Client: The target is a TumE family toxin-antitoxin protein from Clostridium: MIKQKLALRKTRFDILEDEYENIISEIFNIDQTGKVSIPGLVTRKKFVFKDNSFLSITEWYTKDGYISYYNYDWYKNKNEIIEKFHSEPHKEKAKQTKTEPFHKHRHDLLGQEIREPNYDLQELYDILDHIESHIIQKIK

The starting nanobody, numbered sequentially along its chain, is: QVQLVESGGGLVQPGGRLRLSCAASGFTNDRVYIQWYRQSPGTERELVAAITTRKGLLDYGDSVKGRFTISRDNAKTTVYLEMNSLKPEDTATYYCSARHPGQRYWGRGTQVTVSS

Structure prediction before any mutation:
């Protein structure tokens, strides 16, 4: 059922890119599949981090400037996904997580994708803080 | 430890003004993204304004652009929200929030009521 959630405004990428410049080595204005942004409709970006992992970013918008849904996919390299953060609800209610529309994907030891609830990494800022913590720990 | 303390809320007539303060302390680096959010009963929290502490980049919610101004003092310990031309629909609990690497922090909130 519908839960009270913070409305997600479209990301101010100028602010976000400045705030995380310490971990970003390169920014591309295309996603992992090579698709580009369409102004007012969808933003597509790829952030390459200093540990050579990267985040593929897709944000779709409403007319009012809110995110209608997003896919933020964090890759170790082009062939290996670390974690996916999505906000599009599953069409079958029985497969929905407790945090719909927000959910995560990871891969188990057999390579199978597992859909999980996402309680705390629902905004791109939260996800970048999480990624930064991972990167800082590996460097040290 | 990070602490956020809001003040300055109250009752004001339509068309009036208020100044909210957020005293922020305990941050370990200069990358802090300070935000004002508001929430009315039965609604989701809504971004009102934000300021970055390093470069002073600003953001505003569409409903408050041109009426509200976010700023901070020279000592960089307090963030202000100047609220002008207040409307009944601005009635809400106003929360100061901060992003510091690895965590988000919230103040307790201060009530703003715009009523004649």
């Amino acid at each position: 059922m519908i839960k009270q959630k913070l409305a997600l405004r479209k990301t101010r990428f100028d602010i976000l890119e400045d705030e995380y410049e310490n971990i970003i080595s390169e920014i591309f204005n295309i996603d992992q599949t090579g698709k580009v942004s369409i102004p007012g409709l969808v933003t597509r970006k790829k952030f390459v981090f200093k540990d050579n992992s990267f985040l593929s970013i897709t944000e779709w918008y409403t007319k009012d400037g809110y995110i209608s849904y997003y896919n933020y996919d964090w890759y170790k390299n082009k062939n290996e996904i670390i974690e996916k953060f999505h906000s599009e609800p599953h069409k079958e209610k029985a497969k929905q997580t407790k945090t719909e529309p927000f959910h995560k994907h990871r891969h188990d030891l057999l390579g199978q994708e597992i859909r999980e609830p996402n309680y705390d990494l629902q905004e791109l800022y939260d996800i970048l803080d999480h990624i930064e913590s991972h990167i800082i720990q590996k460097i040290k | 430890q990070v602490q956020l303390v809001e003040s300055g809320g109250g009752l004001v007539q339509p068309g009036g003004r208020l100044r909210l303060s957020c005293a922020a302390s305990g941050f370990t680096n200069d990358r802090v993204y300070i935000q004002w959010y508001r929430q009315s009963p039965g609604t989701e929290r809504e971004l009102v304004a934000a300021i970055t502490t390093r470069k002073g980049l600003l953001d505003y919610g569409d409903s408050v652009k041109g009426r509200f101004t976010i700023s901070r003092d020279n000592a960089k310990t307090t963030v202000y929200l100047e609220m002008n031309s207040l409307k009944p629909e601005d009635t809400a609990t106003y929360y100061c929030s901060a992003r510091h690497p690895g965590q988000r922090y919230w103040g307790r909130g201060t009530q703003v009521t715009v009523s004649s």

Consultant: Every structure and effect here comes from comparing computed predictions, and none is measured.

Client: The first variant pairs D59V in the binder's CDR2 with G102D in CDR3. What happens?

Consultant: The starting design has no reliable pose, so the contacts of Asp59 and Gly102 are unknown. The pair underperforms in silico. Its placement is also uncertain, and neither mutation can be blamed alone. The starting design remains our template, the best design so far.

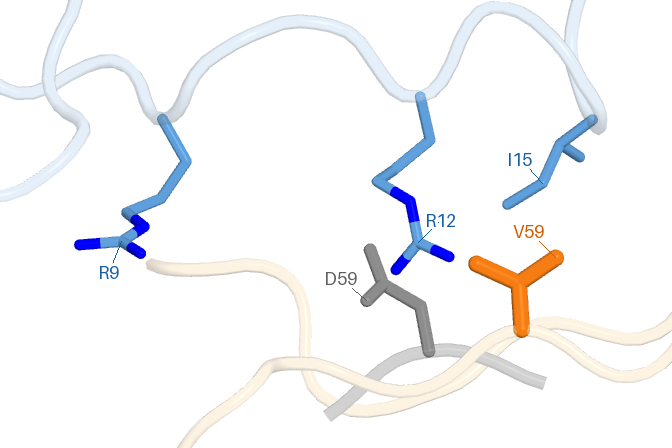
D59V with target Arg9, Arg12 and Ile15, showing the old side chain in gray, the new in orange and target residues in blue. In every panel, a dashed line is a polar contact in that particular model; the text counts only contacts that most of the models share.

Client: What about D59L alone, replacing that same aspartate?

Consultant: Predicted binding is essentially unchanged, and we keep the template. Leucine removes a negative charge, but the binder still finds no convincing position on the target.

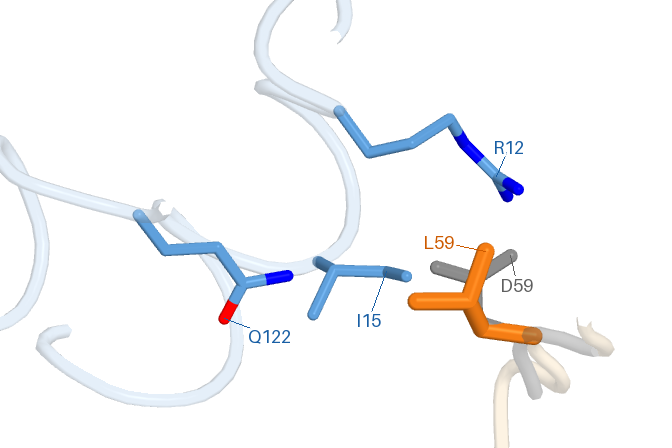
D59L with target Arg12, Ile15 and Gln122, the old binder overlaid on the new pose.

Client: And R99Y, in CDR3?

Consultant: Arg99 has no assignable partners in this template. The mutation is predicted to weaken binding. Losing a positive charge may matter, but without a dependable pose that is a guess.

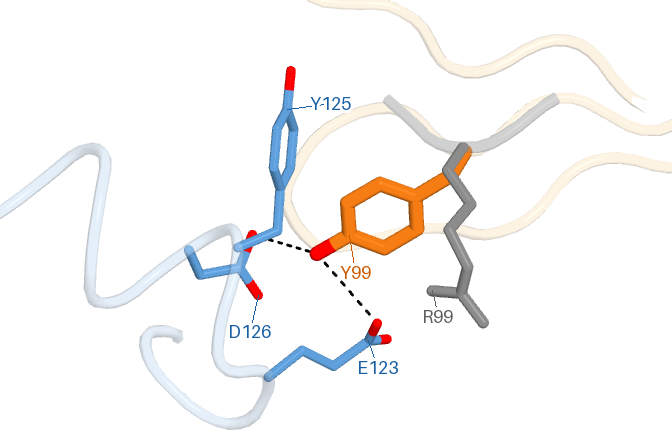
R99Y with target Glu123, Tyr125 and Asp126, the old binder overlaid on the new pose.

Client: How does R31I in CDR1 fare together with G102A?

Consultant: Neither original residue can be placed against the target. This variant underperforms in silico, and its own pose is too uncertain to reveal why, or which mutation is responsible.

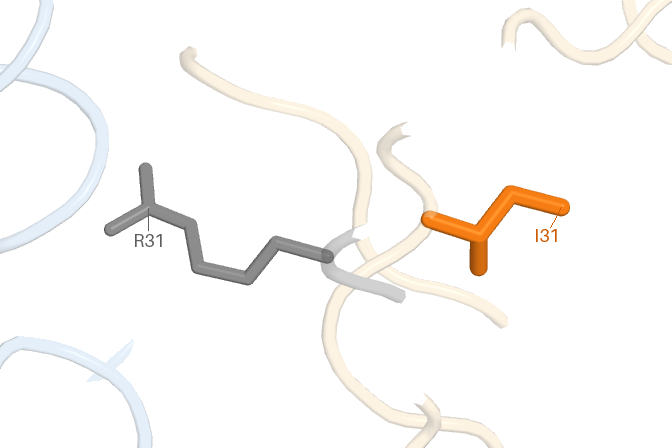
R31I, the old binder overlaid on the new pose, with no target residue close enough to draw.

Client: L57E puts an acid into CDR2. What does that do?

Consultant: What Leu57 touches is unknown at this stage. Glutamate is predicted to weaken binding, and there are no trustworthy contacts to explain it. We stay with the starting design.

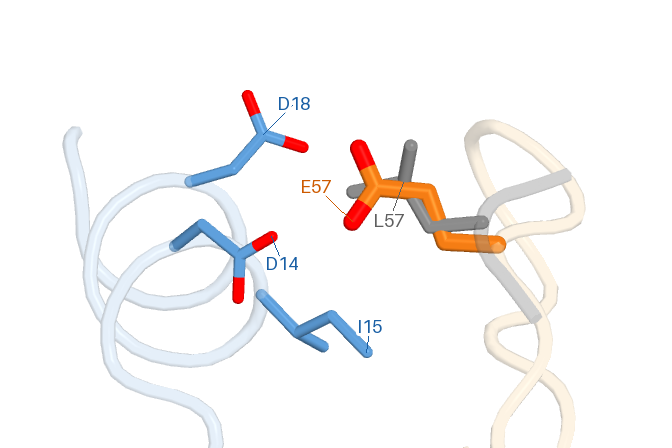
L57E with target Asp14, Ile15 and Asp18.

Client: What about Y33L, in CDR1?

Consultant: Tyr33 likewise has no defined partners. The variant outperforms the starting design in silico and becomes the template. A credible pose now appears, with binder Leu33 resting against target Glu19 and Tyr125 and making a backbone hydrogen bond to Glu19. The smaller side chain may let the surfaces meet where a tyrosine ring would crowd them.

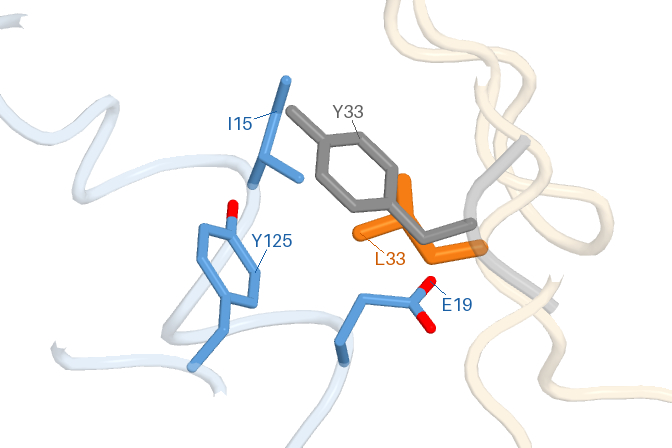
Y33L with target Ile15, Glu19 and Tyr125.

Client: With Leu33 carried forward, what does R99A do?

Consultant: Binder Arg99 now forms salt bridges with target Asp126 and Asp129, lies against Tyr125 and hydrogen-bonds to its backbone. Alanine is predicted to weaken binding. The pose becomes unreliable, probably because a methyl group offers neither the reach nor the charge for that acidic helix.

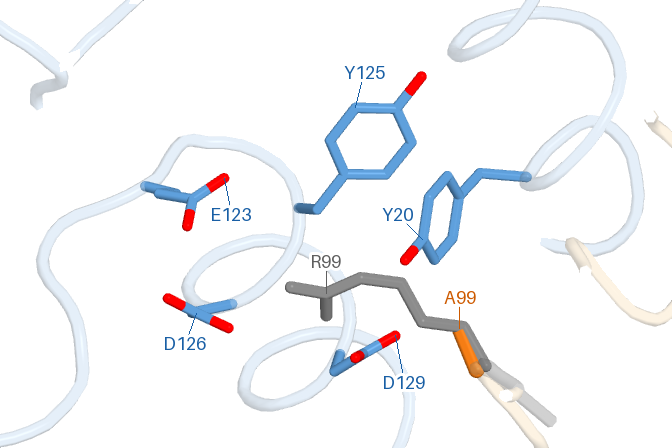
R99A overlaid on the template's pose, with target Tyr125, Asp126 and Asp129.

Client: And K55H, in CDR2?

Consultant: Binder Lys55 lies against target Asp18 and pairs with its charge. Histidine underperforms in silico, leaving no well-defined pose. Being shorter and mostly neutral, it is likely a poor substitute in that salt bridge.

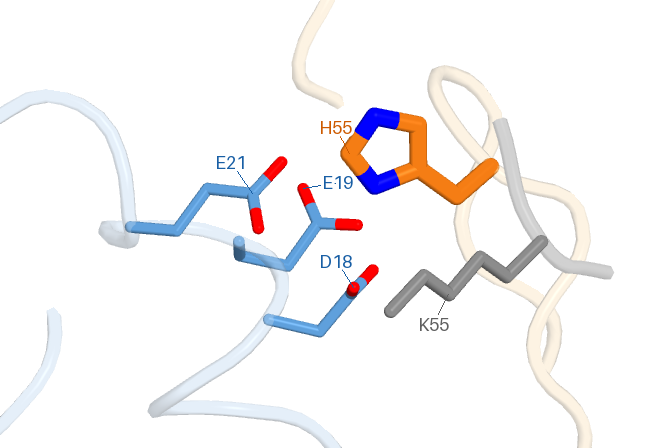
K55H with target Asp18, Glu19 and Glu21.

Client: R99F puts a ring where the arginine meets target Tyr125, Asp126 and Asp129. How does it compare?

Consultant: It is predicted to weaken binding greatly, and the binder can no longer be placed with confidence. Phenylalanine could in principle stack on a tyrosine, but it cannot pair with the aspartates, which suggests that bulk alone is insufficient here.

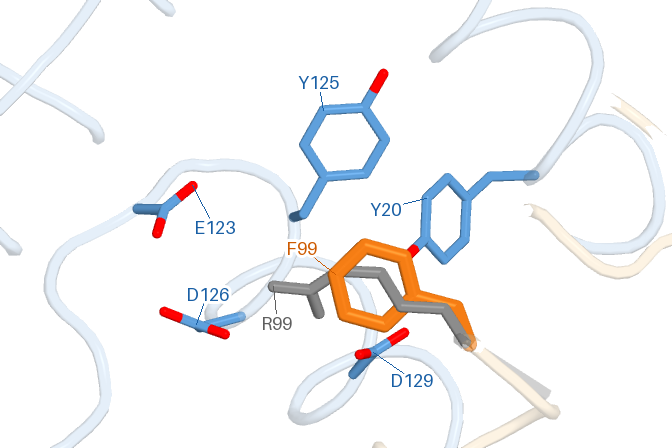
R99F overlaid on the template's pose, with target Tyr125, Asp126 and Asp129.

Client: What about L57D with L58F, neighbors in CDR2?

Consultant: Binder Leu57 rests on target Ile15, while Leu58 makes a backbone hydrogen bond to target Arg12. In silico, the pair underperforms by a wide margin and loses a dependable pose. Aspartate plausibly spoils a hydrophobic contact on an already acidic helix, though its effect cannot be separated from the phenylalanine's.

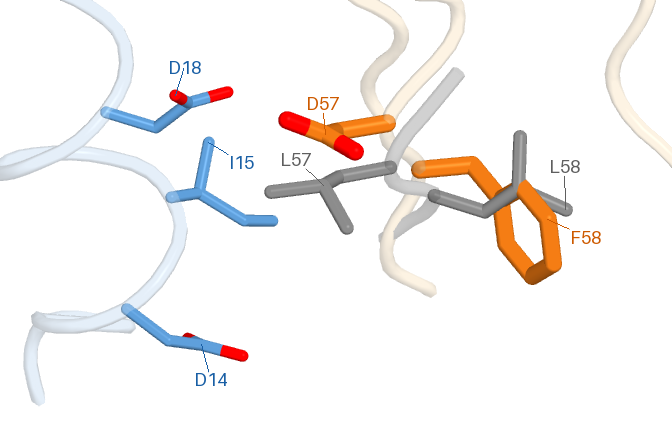
L57D and L58F with target Asp14, Ile15 and Asp18.

Client: R99S swaps the arginine at target Tyr125, Asp126 and Asp129 for something small and polar. What follows?

Consultant: Binding is predicted to weaken. Ser99 hydrogen-bonds to target Asp126, and the binder shifts. Its Tyr37 now reaches target Leu6 and Glu123, and its Arg45 meets target Gln4. However, binder Arg31 loses its hydrogen bond to target Glu19, Leu33 its packing there, and Arg54 its salt bridge to target Asp18. The new contacts apparently fail to compensate, so the template still carries only Y33L.

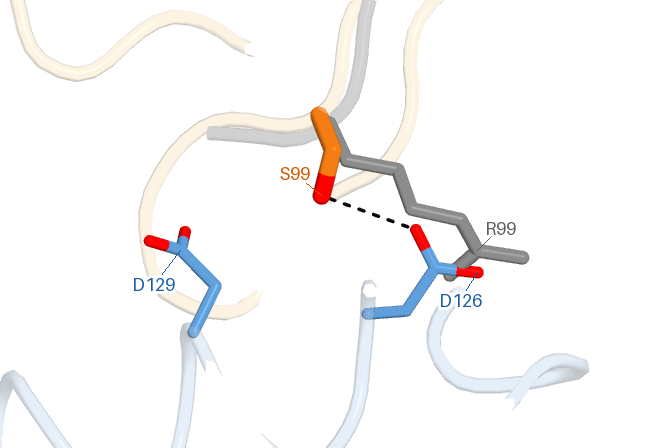
R99S with target Asp126 and Asp129, the old binder overlaid on the new pose.

Client: How about T53I in CDR2 with Q103R in CDR3?

Consultant: Binder Thr53 has no consistent partner, and Gln103 only grazes target Asp129. Together the mutations are predicted to strengthen binding, and both enter the template. The contacts do not explain this: Ile53 still lacks a steady partner, Arg103 only brushes Asp129, and binder Leu33 loses its packing against target Glu19. Extra positive charge near an acidic helix might help, but neither mutation is tested alone.

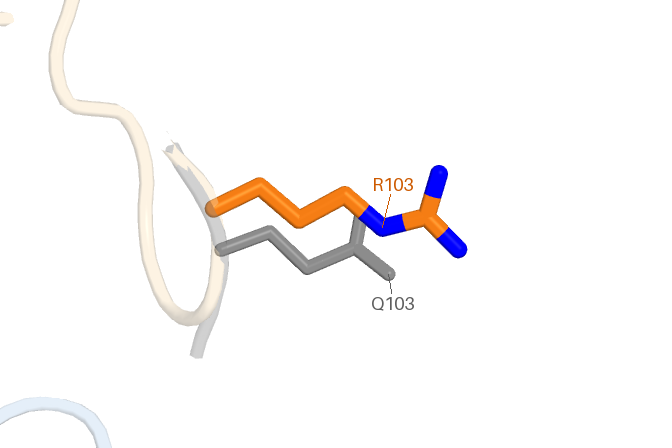
Q103R, with no target residue close enough to draw.

Client: What does R31L do on this template?

Consultant: Binder Arg31 lies along target Glu19 and Tyr20, hydrogen-bonds to Asn22 and the Glu19 backbone, and forms a salt bridge with Glu132. Leucine underperforms severely in silico. No reliable pose remains, presumably because a hydrocarbon side chain cannot sustain that polar network.

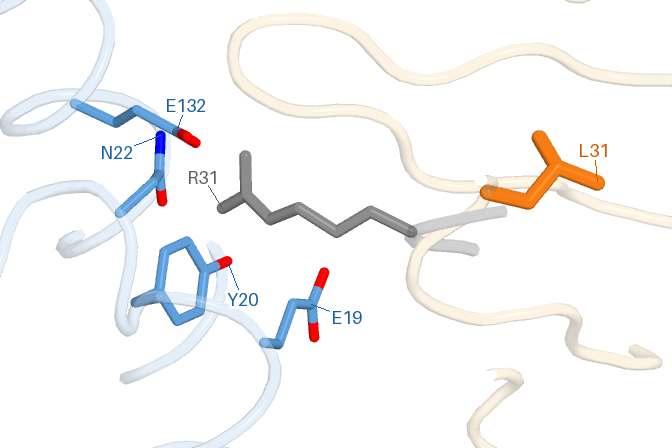
R31L with target Glu19, Tyr20, Asn22 and Glu132.

Client: And R31K, which keeps a positive charge in that same network?

Consultant: A large weakening of binding is predicted. Lys31 only skims target Asp18, Glu19, Glu21 and Asn22. Binder Leu33 gains contact with target Ile15, while binder Thr52 stops packing against Glu19. Charge alone seems inadequate, perhaps because arginine's broad guanidinium group can bridge partners that lysine's amine cannot.

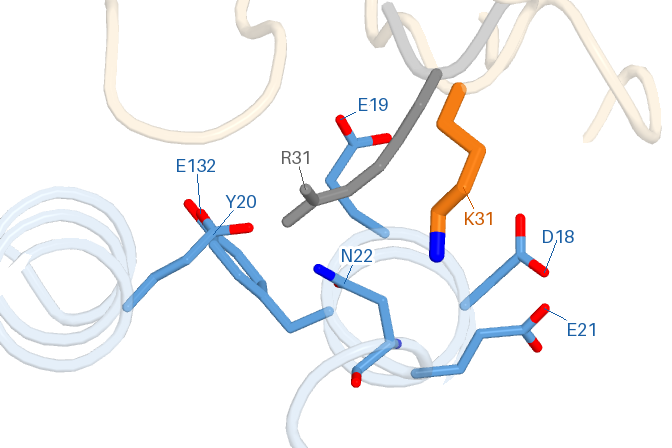
R31K with target Asp18, Glu19, Tyr20, Glu21, Asn22 and Glu132.

Client: What happens with L58V and D59N together?

Consultant: Binder Leu58 has its backbone bond to target Arg12. Asp59 sits against that arginine and forms salt bridges with it and target Arg9. The variant underperforms heavily in silico, and its placement becomes uncertain. Neutral asparagine would forfeit those bridges, although valine may contribute too. D59L also removes the charge, with little effect, but in a design that has no settled pose to lose.

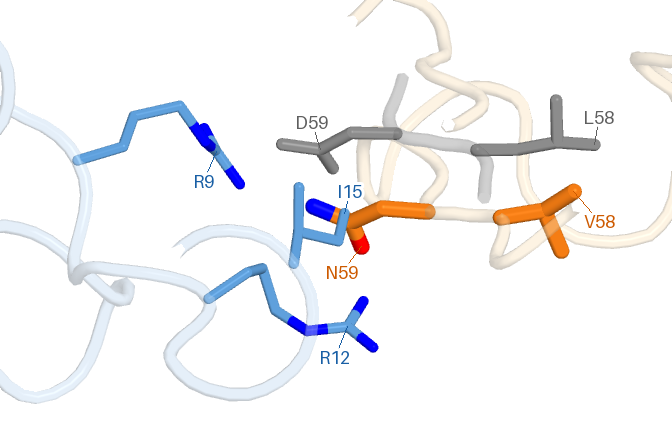
L58V and D59N with target Arg9, Arg12 and Ile15.

Client: What about L58Y alone, at that backbone contact with target Arg12?

Consultant: Tyrosine is predicted to weaken binding, so the template stands. The backbone bond survives, binder Asp62 gains a salt bridge to target Arg9, and binder Thr52 loses its packing against target Glu19. The larger ring may nudge CDR2, but these contacts give no clear cause.

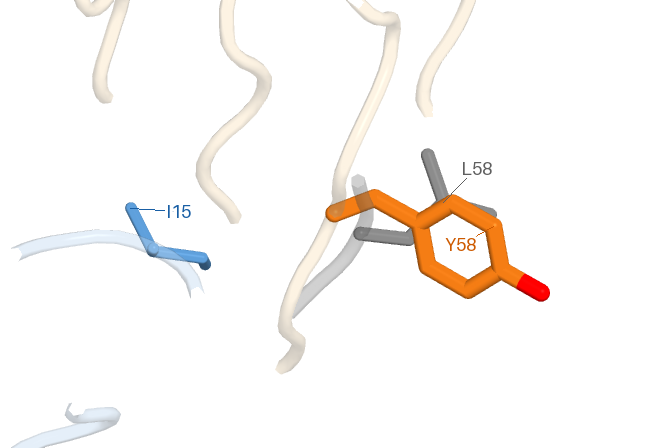
L58Y with target Ile15.

Client: How do V32I in CDR1 and P101N in CDR3 fare together?

Consultant: Binder Val32 has only a glancing contact with target Glu19, as does Pro101 with target Glu132. This variant outperforms the template in silico, and both mutations are kept. Ile32 makes a backbone hydrogen bond to Glu19, while Asn101 lightly touches target Glu132, Ser133 and Ile136. Binder Leu33 regains packing and a backbone bond with Glu19, and Arg31 settles against target Asn22, although Thr52 and Asp59 lose packing against target Glu19 and Arg12, respectively. A better-seated CDR1 may explain the gain, but the credit belongs to the pair.

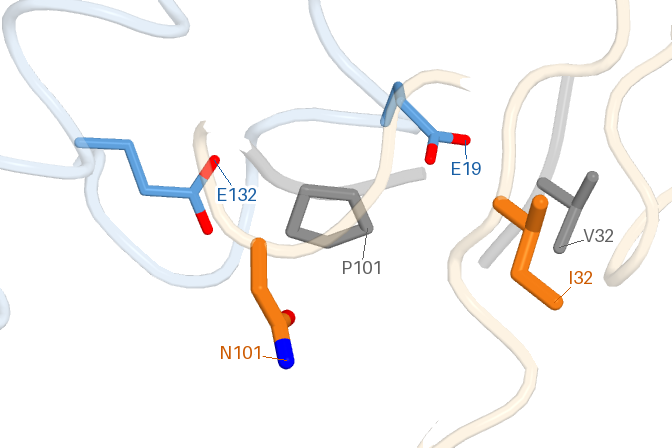
V32I and P101N with target Glu19 and Glu132.

Client: And R31I by itself, on this template?

Consultant: Here binder Arg31 rests against target Glu19 and Asn22, hydrogen-bonds to both and pairs with Glu132. Isoleucine is predicted to weaken binding sharply. The pose is no longer dependable, likely because a short, branched hydrocarbon supplies none of those polar links.

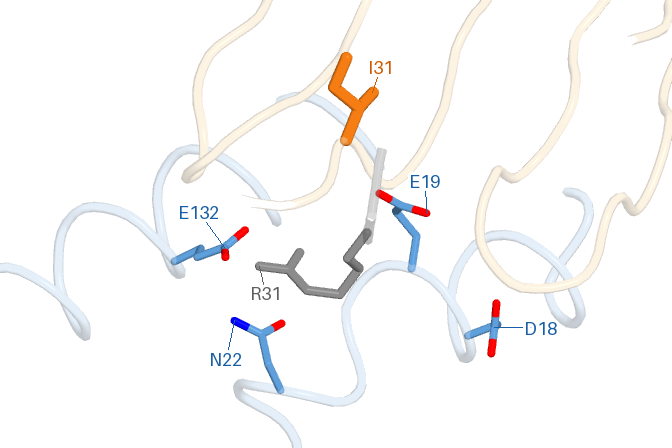
R31I overlaid on the template's pose, with target Asp18, Glu19, Asn22 and Glu132.

Client: Which design comes out best overall?

Consultant: The one carrying V32I, Y33L, T53I, P101N and Q103R. It far outperforms the starting design in silico, though confidence in its predicted interface is only moderate. Its sequence is: QVQLVESGGGLVQPGGRLRLSCAASGFTNDRILIQWYRQSPGTERELVAAITIRKGLLDYGDSVKGRFTISRDNAKTTVYLEMNSLKPEDTATYYCSARHNGRRYWGRGTQVTVSS

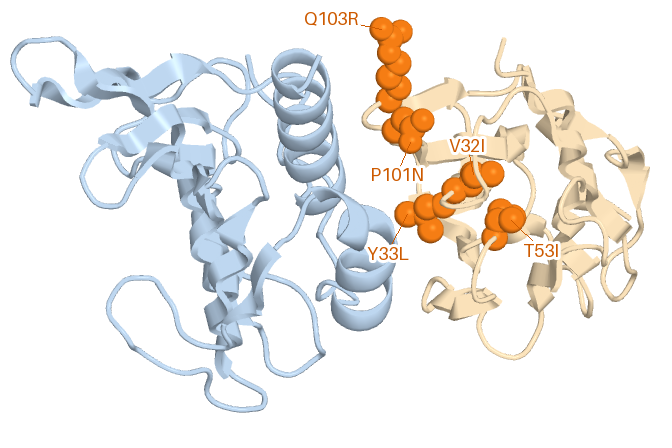
The whole final complex, with the target pale blue, the binder pale orange and side chains that differ from the start as orange spheres.

Client: So what does this target want from a binder?

Consultant: The predictions favor positive side chains facing its acidic helices. The best-supported are binder Arg31, linking target Glu19, Asn22 and Glu132, and binder Arg99, meeting target Tyr125, Asp126 and Asp129. Lysine is preferred over histidine at binder position 55, opposite target Asp18. Binder Arg54 pairs with target Asp18 and Glu21, and Arg104 with target Asp126, though neither is tested by mutation. The target's basic Arg9 and Arg12 suit the opposite charge, supplied by binder Asp59 and Asp62.

They also favor moderately sized hydrophobic residues: binder Leu33 against target Glu19 and Tyr125, and Leu57 against target Ile15. Backbone hydrogen bonds from binder positions 32, 33, 58, 60 and 102 complete the modelled interface. Ile32 with Asn101, and Ile53 with Arg103, are supported only as pairs.

The predictions argue against replacing Arg99 or Arg31, the latter even with lysine. They also disfavor tyrosine at binder position 33 or 58, an acid at 57 and, less certainly, losing the negative charge at 59.